Designing a minibinder against a Streptomyces SUKH-4 family immunity protein

A methionine in a loop near the C-terminus stands out at this site on the target, a SUKH-4 family immunity protein from Streptomyces. Its greasy side chain lies amid glutamates, aspartates and a couple of arginines. All structures here are predicted, and every verdict on binding is computed from them, not measured.

Target sequence: MIFDITRDGLARVFGTDGVRPLPRAAVDAAGITGGTARFLTGTGLPHNDFVSFPDLTAPGASFQSLSAPGLADTWNLPDTADRWVFLGNFEISALVLDPATGVIHQLAEGIMQAVPLHRDVSSLTATIVRLTELIRTLPEDIEDDDEALEHLEHTLDTFKQAITQRDPLPFASENSEWREIITAIGAGMWRH

Starting binder sequence: MEELAEKLKEELERNPFFEEVRRLDARVKGDNIRVYLLFRGEPGDPDPFKAARVIVTDDGVRVKRIKNVSDEQAEEIGENVAEVVERVRSE

The two are predicted to dock like this:
């Protein structure tokens, strides 16, 4: 894992009820191994405002495969996508996990292609955590304060640079939904 | 005023000019309504998105260009928001 994220660290940001380790059975059935499996079952994923993660705690719940009927007909995906699973959703785009590499891709609706978005789940989670913490510092009236918005723009640039130093993927593509979310935040459009 | 802002948002979302807007919101601010618009930018731009804020007053609309919006785009945005505002207020 390229970011050092602990379950206690997540619980401090999201509360203990807001952090959900995934069931070992679901992770194993999806072919997820190694550091990715240890992260998903041990550290867990946060309930957050950017990415909805499926509730896999129900009896018989499993990751949804990309090899399901209908999907491959409309998307231009690499051959390896047969093994990928749905991990979560932005507002617009789905996030998919490659169990063999740990890489997370965004299914970019505008181009009907998968875009690599995070090198691993720790990068996804670190981005969620740091952006959540950043938003919590913002006053309700920030859109009325041009100087505060200008400072926010620089803060967001620093945030992007800090993530990019460890993971070059999240903000590289013009199709990255993170870039849209960050633009909305910087314009004062994000609701707390 | 909150009801007016909600109605304005709904009618703007139905307007063909705003069909390709990625995010649209309308909020009450004091005696005014502020409309927030996020658009996709032109190919090759270092920033893939454009943003504008429209201030809706009793007397009309004023467009503030937030990011990568040309004078011509701002004029079109203002004209189209003003048209919807007039229609919503007459109902």
């Amino acid at each position: 894992m390229i970011f050092d994220i602990t379950r206690d660290g997540l619980a401090r940001v999201f509360g203990t009820d807001g952090v959900r380790p995934l069931p070992r059975a679901a992770v194993d059935a999806a072919g997820i191994t190694g550091g990715t499996a240890r992260f998903l079952t041990g550290t867990g994923l946060p309930h957050n405002d950017f990415v909805s993660f499926p509730d896999l705690t129900a009896p018989g719940a499993s990751f949804q495969s990309l090899s399901a009927p209908g999907l491959a007909d409309t998307w231009n995906l690499p051959d390896t996508a047969d093994r990928w699973v749905f991990l979560g959703n932005f507002e617009i785009s789905a996030l998919v996990l490659d169990p063999a590499t740990g890489v997370i891709h965004q299914l970019a609706e505008g181009i009907m292609q998968a875009v690599p978005l995070h090198r691993d789940v720790s990068s996804l989670t670190a981005t969620i955590v740091r952006l959540t913490e950043l938003i919590r510092t913002l006053p309700e009236d920030i859109e009325d304060d041009d100087e505060a918005l200008e400072h926010l723009e620089h803060t967001l640039d620093t945030f992007k640079q800090a993530i990019t130093q460890r993971d070059p993927l999240p903000f590289a593509s013009e199709n990255s939904e993170w870039r849209e979310i960050i633009t909305a935040i910087g314009a004062g459009m994000w609701r707390h | 005023m909150e009801e007016l802002a909600e109605k304005l948002k709904e009618e703007l979302e139905r307007n063909p000019f705003f069909e390709e807007v990625r995010r649209l919101d309308a909020r009450v601010k004091g005696d005014n309504i502020r409309v927030y618009l996020l658009f996709r930018g032109e190919p090759g731009d270092p920033d893939p998105f454009k943003a504008a804020r429209v201030i809706v007053t009793d007397d009309g609309v004023r467009v503030k260009r937030i990011k990568n919006v040309s004078d011509e785009q701002a004029e079109e945005i203002g004209e189209n928001v003003a048209e919807v505002v007039e229609r919503v207020r007459s109902e």

Here, residue numbers below 90 refer to the binder and higher ones to the target. The starting binder rests Y36 and L38 against that methionine, M189, while L38, P48 and F49 cover the target helix bearing R179, E180 and T183. Its arginines and lysines reach for the surrounding acids. Each mutant is made from the best design so far, the incumbent, and compared with it.

What happens with R27M and K29I, both on the first strand? The mutant scores below the incumbent. R27 hydrogen-bonds to the backbone of target M189 and K29 forms a salt bridge with D141, and hydrophobic replacements can do neither. The mutant cannot be placed reliably on the target, so its contacts are unknown, but losing these polar links is a plausible cause.

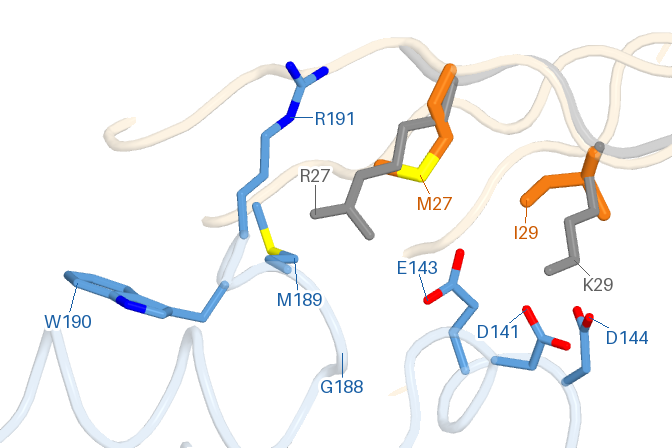
R27M and K29I, laid onto the earlier design's pose near target D141, E143, M189 and R191, with old side chains gray, new ones orange and target residues blue. These views use one predicted model apiece and draw its polar contacts as dashes; a bond that most other predictions lack is treated as absent in the text.

How does R23G on the first strand fare alongside D47S in a loop? The pair is predicted to impair binding, and the docking becomes uncertain. R23 bridges to target E91 and E180 and lies against M189, whereas D47 only grazes R179 and T183. Glycine removes the whole side chain and tends to loosen a strand, making R23G the likelier culprit, though neither mutation is tested alone.

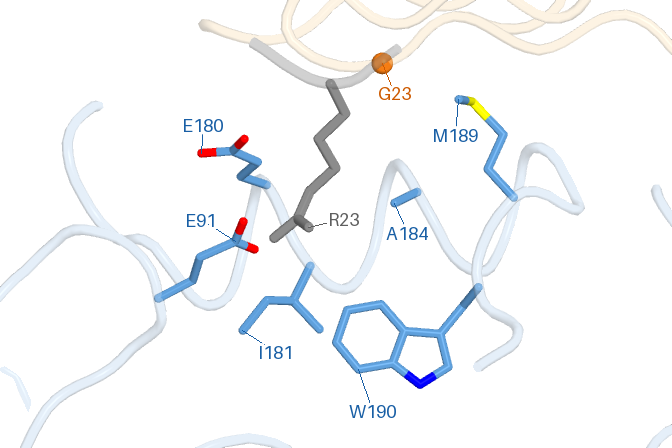
R23G, with target E91, E180, M189 and W190.

What does K64R do on the fourth strand? The predicted effect is neutral, and lysine stays. Arginine makes the same salt bridge with target D146, so either positive side chain appears to serve. Elsewhere R27 settles against R191, while K29 comes close to that same like charge.

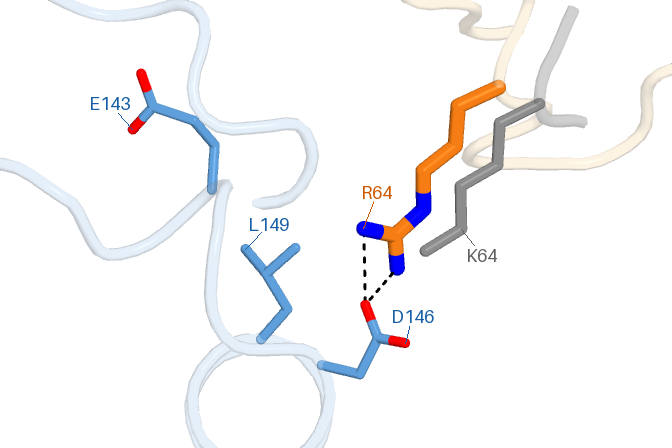
K64R, with target E143, D146 and L149.

And K50A, on the third strand? It scores above the incumbent and is carried forward. Neither lysine nor alanine keeps in touch with the target. R27 gains contact with R191, but it also does so in the neutral K64R mutant, so the contacts leave this gain unexplained.

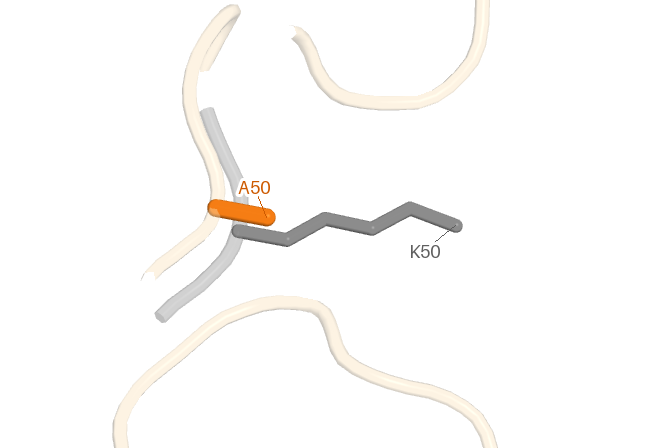
K50A, with no target residue near enough to draw.

What follows from Y36E on the second strand? It is predicted to improve binding and joins the incumbent. Tyrosine hydrogen-bonds to target E143 and leans on both E143 and M189. Glutamate keeps the M189 contact and forms a salt bridge with R191, a positive spot in an acidic neighborhood. Around it, K29 pairs with E143 and A51 meets M189, while D25 and R27 let go of R191. The benefit may come from this wider rearrangement as much as from the new bridge.

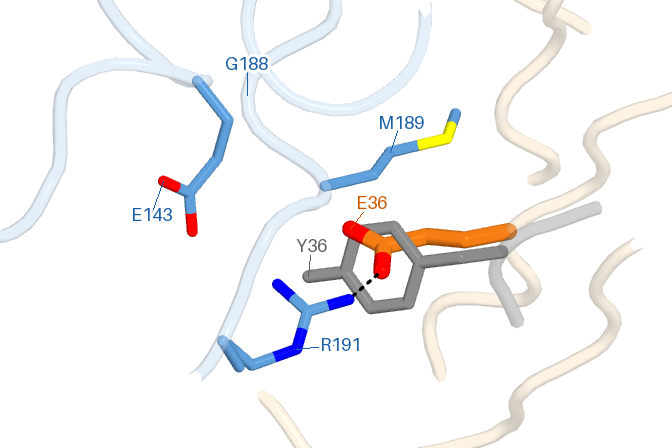
Y36E, with target E143, M189 and R191.

What about R34L on the second strand with K67R on the fourth? The predicted effect is negative, and both are dropped. R34 forms salt bridges with target E143 and D144, but leucine makes no lasting contact. Arginine at 67 preserves the lysine's bridge to E153, so the cost probably comes from removing a positive charge from the acidic patch.

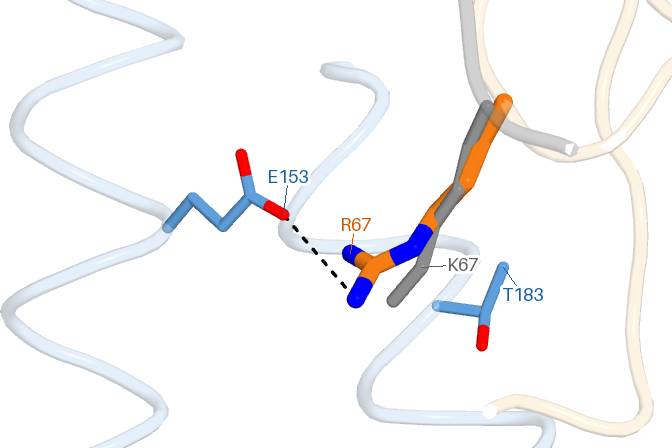
K67R, with target E153 and T183.

Does E79R, in the second helix, make a difference? It scores about level with the incumbent and is not kept. Neither side chain engages the target, which suggests that positive charge away from the interface offers little.

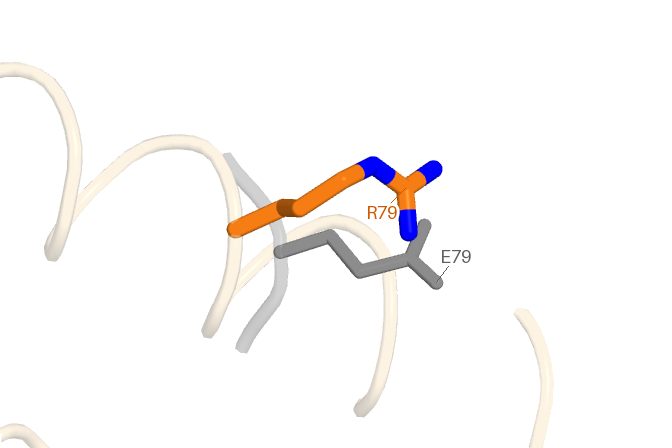
E79R, with no target residue within drawing range.

How do D47E in the loop and I66L on the fourth strand fare together? They score above the incumbent, and both are retained. Isoleucine touches target A187, while leucine, branching farther from the backbone, reaches M189 as well. Glutamate at 47 only brushes R179, as aspartate does. Better coverage of the methionine is a reasonable explanation, though A51 loses its own M189 contact and the two mutations cannot be separated.

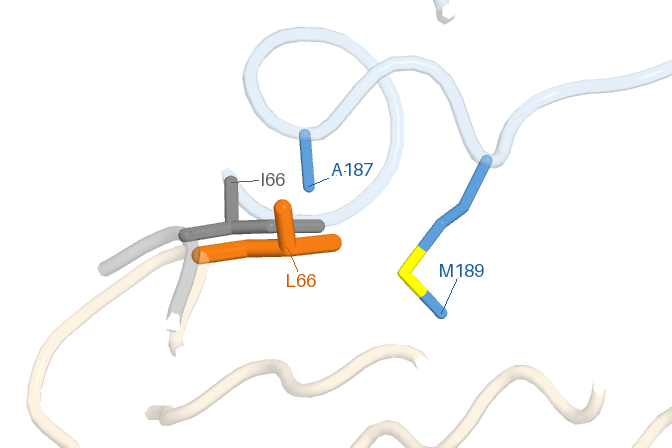
I66L, with target A187 and M189.

What if E36Y now restores the original tyrosine? Predicted binding is essentially unchanged, so glutamate stays. E36 bridges to target R191 but now sits close to the like charge of E143. Tyrosine hydrogen-bonds to E143 instead, D25 takes over R191, and R23 gains bridges to E177 and E180. Both residues touch M189. The two arrangements seem to balance here, so glutamate's earlier advantage appears to depend on its surroundings.

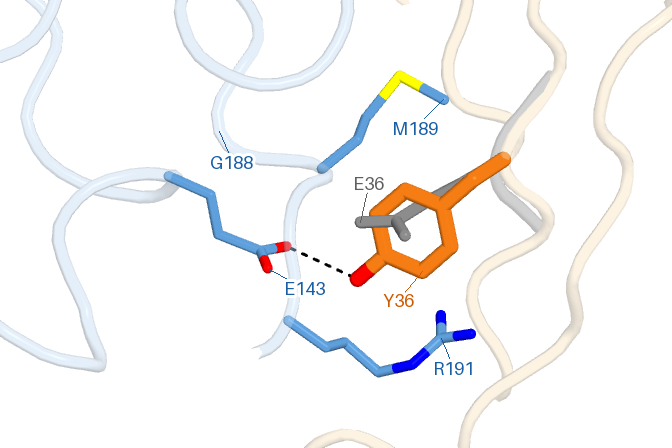
E36Y, with target E143, M189 and R191.

What comes of R22M on the first strand with E47V in the loop? The mutant scores far below the incumbent and has no dependable binding pose. R22 lies along target E180 and forms a salt bridge with it, which methionine cannot do. E47 has only a glancing contact with R179, so the lost arginine is the stronger suspect, although valine could also disturb the loop.

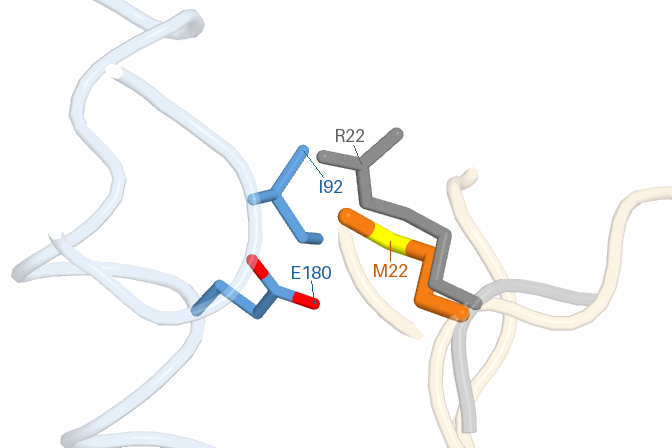
R22M, with target I92 and E180.

How does the design respond to R27Y and to F49Q on the third strand? The predicted effect is strongly negative, and the binder's position is again uncertain. R27 sits near the like charge of target R191, with no obvious favorable contact to lose. F49, however, spreads its ring over R179, E180 and T183. Even charged residues have carbon stems that an aromatic ring can cover, and smaller, polar glutamine probably does this poorly. A contribution from R27Y cannot be excluded.

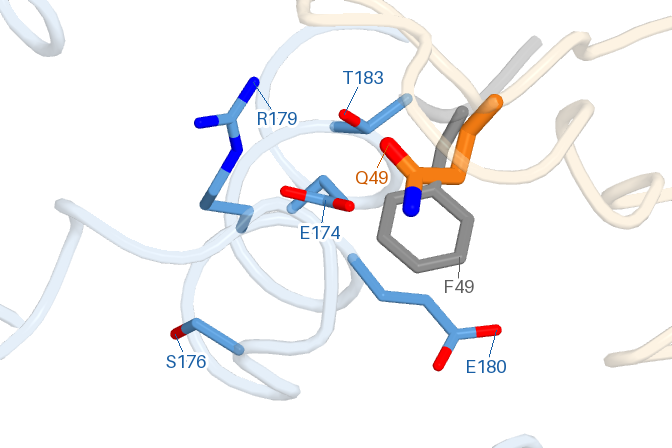
F49Q, with target R179, E180 and T183.

What about R23E together with R34W? They are predicted to impair binding and are set aside. R23 bridges to target E91 and touches W190, whereas glutamate loses both contacts. Tryptophan at 34 rests against E143 but gives up the bridges to E143 and D144. New contacts from E47 to R179 and from K67 to T183 and G186 do not make up the difference. Both positions seem to prefer positive charge, though their shares of the loss are unknown.

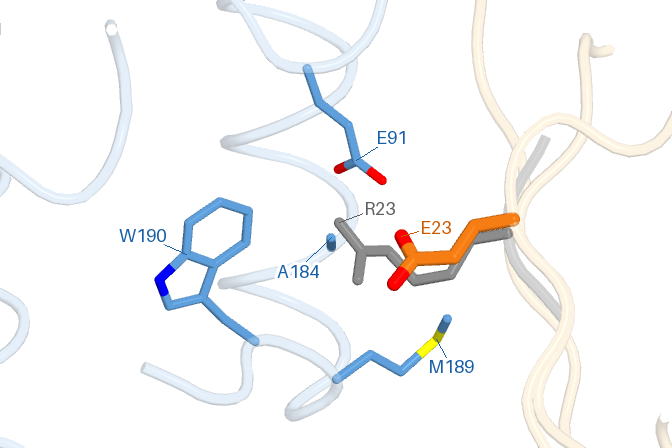
R23E, with target E91, M189 and W190.

What do two loop mutations, N15V and G41A, bring? The predicted effect is positive, and both enter the incumbent. Neither position holds a contact with the target before or after. Elsewhere E47 bridges to R179 and K67 settles onto T183 and G186, but the lower-scoring R23E and R34W mutant gains these contacts too. Alanine may stiffen the loop, yet the contacts alone do not account for the result.

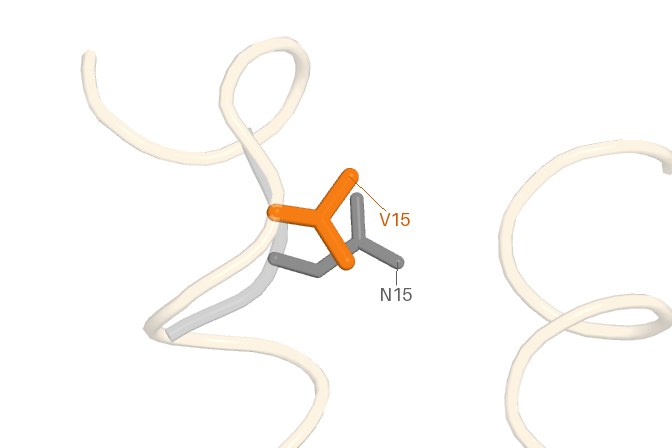
N15V, with no target residue close enough to show.

How does the combination of R22A, R27K and P48E fare? It scores far below the incumbent. Alanine at 22 still touches target E180 but has no charge to pair with it. R27 now bridges to E143, whereas lysine merely skims R191. P48 nestles against E174 and R179, while glutamate loses contact, and the neighboring E47 trades its R179 salt bridge for a backbone hydrogen bond. Any of these could matter, but the result echoes the earlier large drop when R22 is replaced.

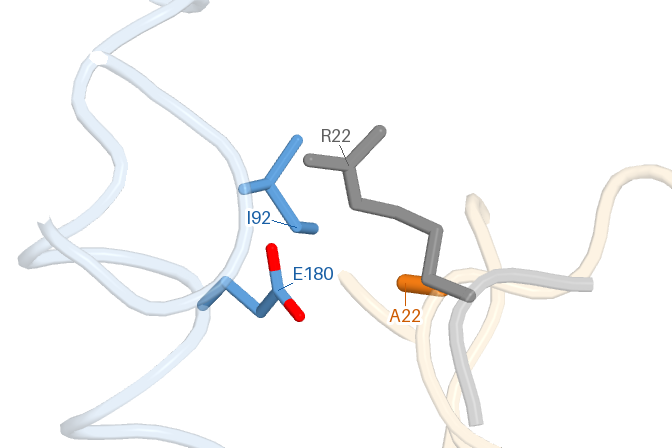
R22A, with target I92 and E180.

And what of V21A in a loop, A26V on the first strand and N32Q on the second? Together they are predicted to improve binding, and all are kept. None engages the target in either form, though R27 comes to rest against R191. Valine suits a strand better than alanine, so the effect may work through the binder's fold, but no single mutation can be credited.

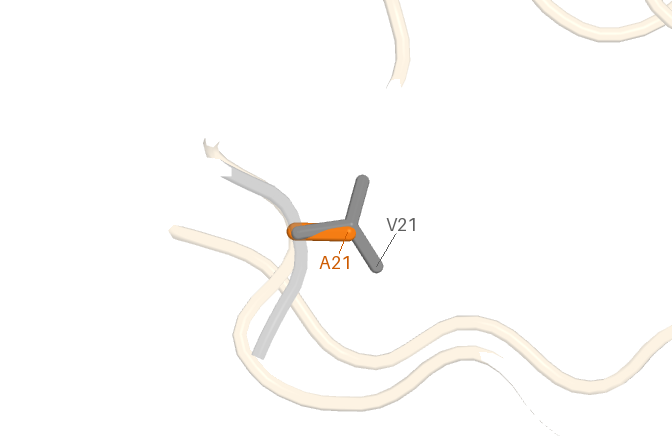
V21A, with no target residue near enough to appear.

This mutant is the best overall. It carries N15V, V21A, A26V, N32Q, Y36E, G41A, D47E, K50A and I66L, scores far above the starting design, and has a confidently predicted interface.

Final binder sequence: MEELAEKLKEELERVPFFEEARRLDVRVKGDQIRVELLFRAEPGDPEPFAAARVIVTDDGVRVKRLKNVSDEQAEEIGENVAEVVERVRSE

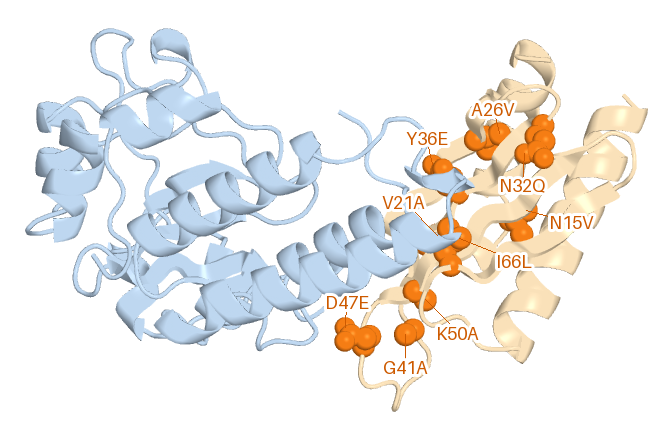
The whole final complex, with the target pale blue, the binder pale orange and side chains that differ from the start as orange spheres.

The predictions favor a binder that meets this target's acids with positive side chains. R22 pairs with E180, R27, K29 and R34 serve the patch of D141, E143 and D144, and K67 pairs with E153. Either lysine or arginine at 64 suits D146. R23 also seems worth keeping, although its partners shift and it ends on the backbone of M189. Acidic side chains fit where they meet the target's arginines, E47 at R179 and E36 at R191, with tyrosine a comparable choice at 36 in the later background.

Between these charges, the predictions favor nonpolar cover: L38, P48 and aromatic F49 on and around the target's R179 to T183 helix, and A51 and L66 at M189. Changes away from the interface can also improve predicted binding, for less clear reasons. They argue against stripping the charge from 22, 23, 29 or 34, or making 48 or 49 polar, with the caution that each such mutation is seen only in combination with others.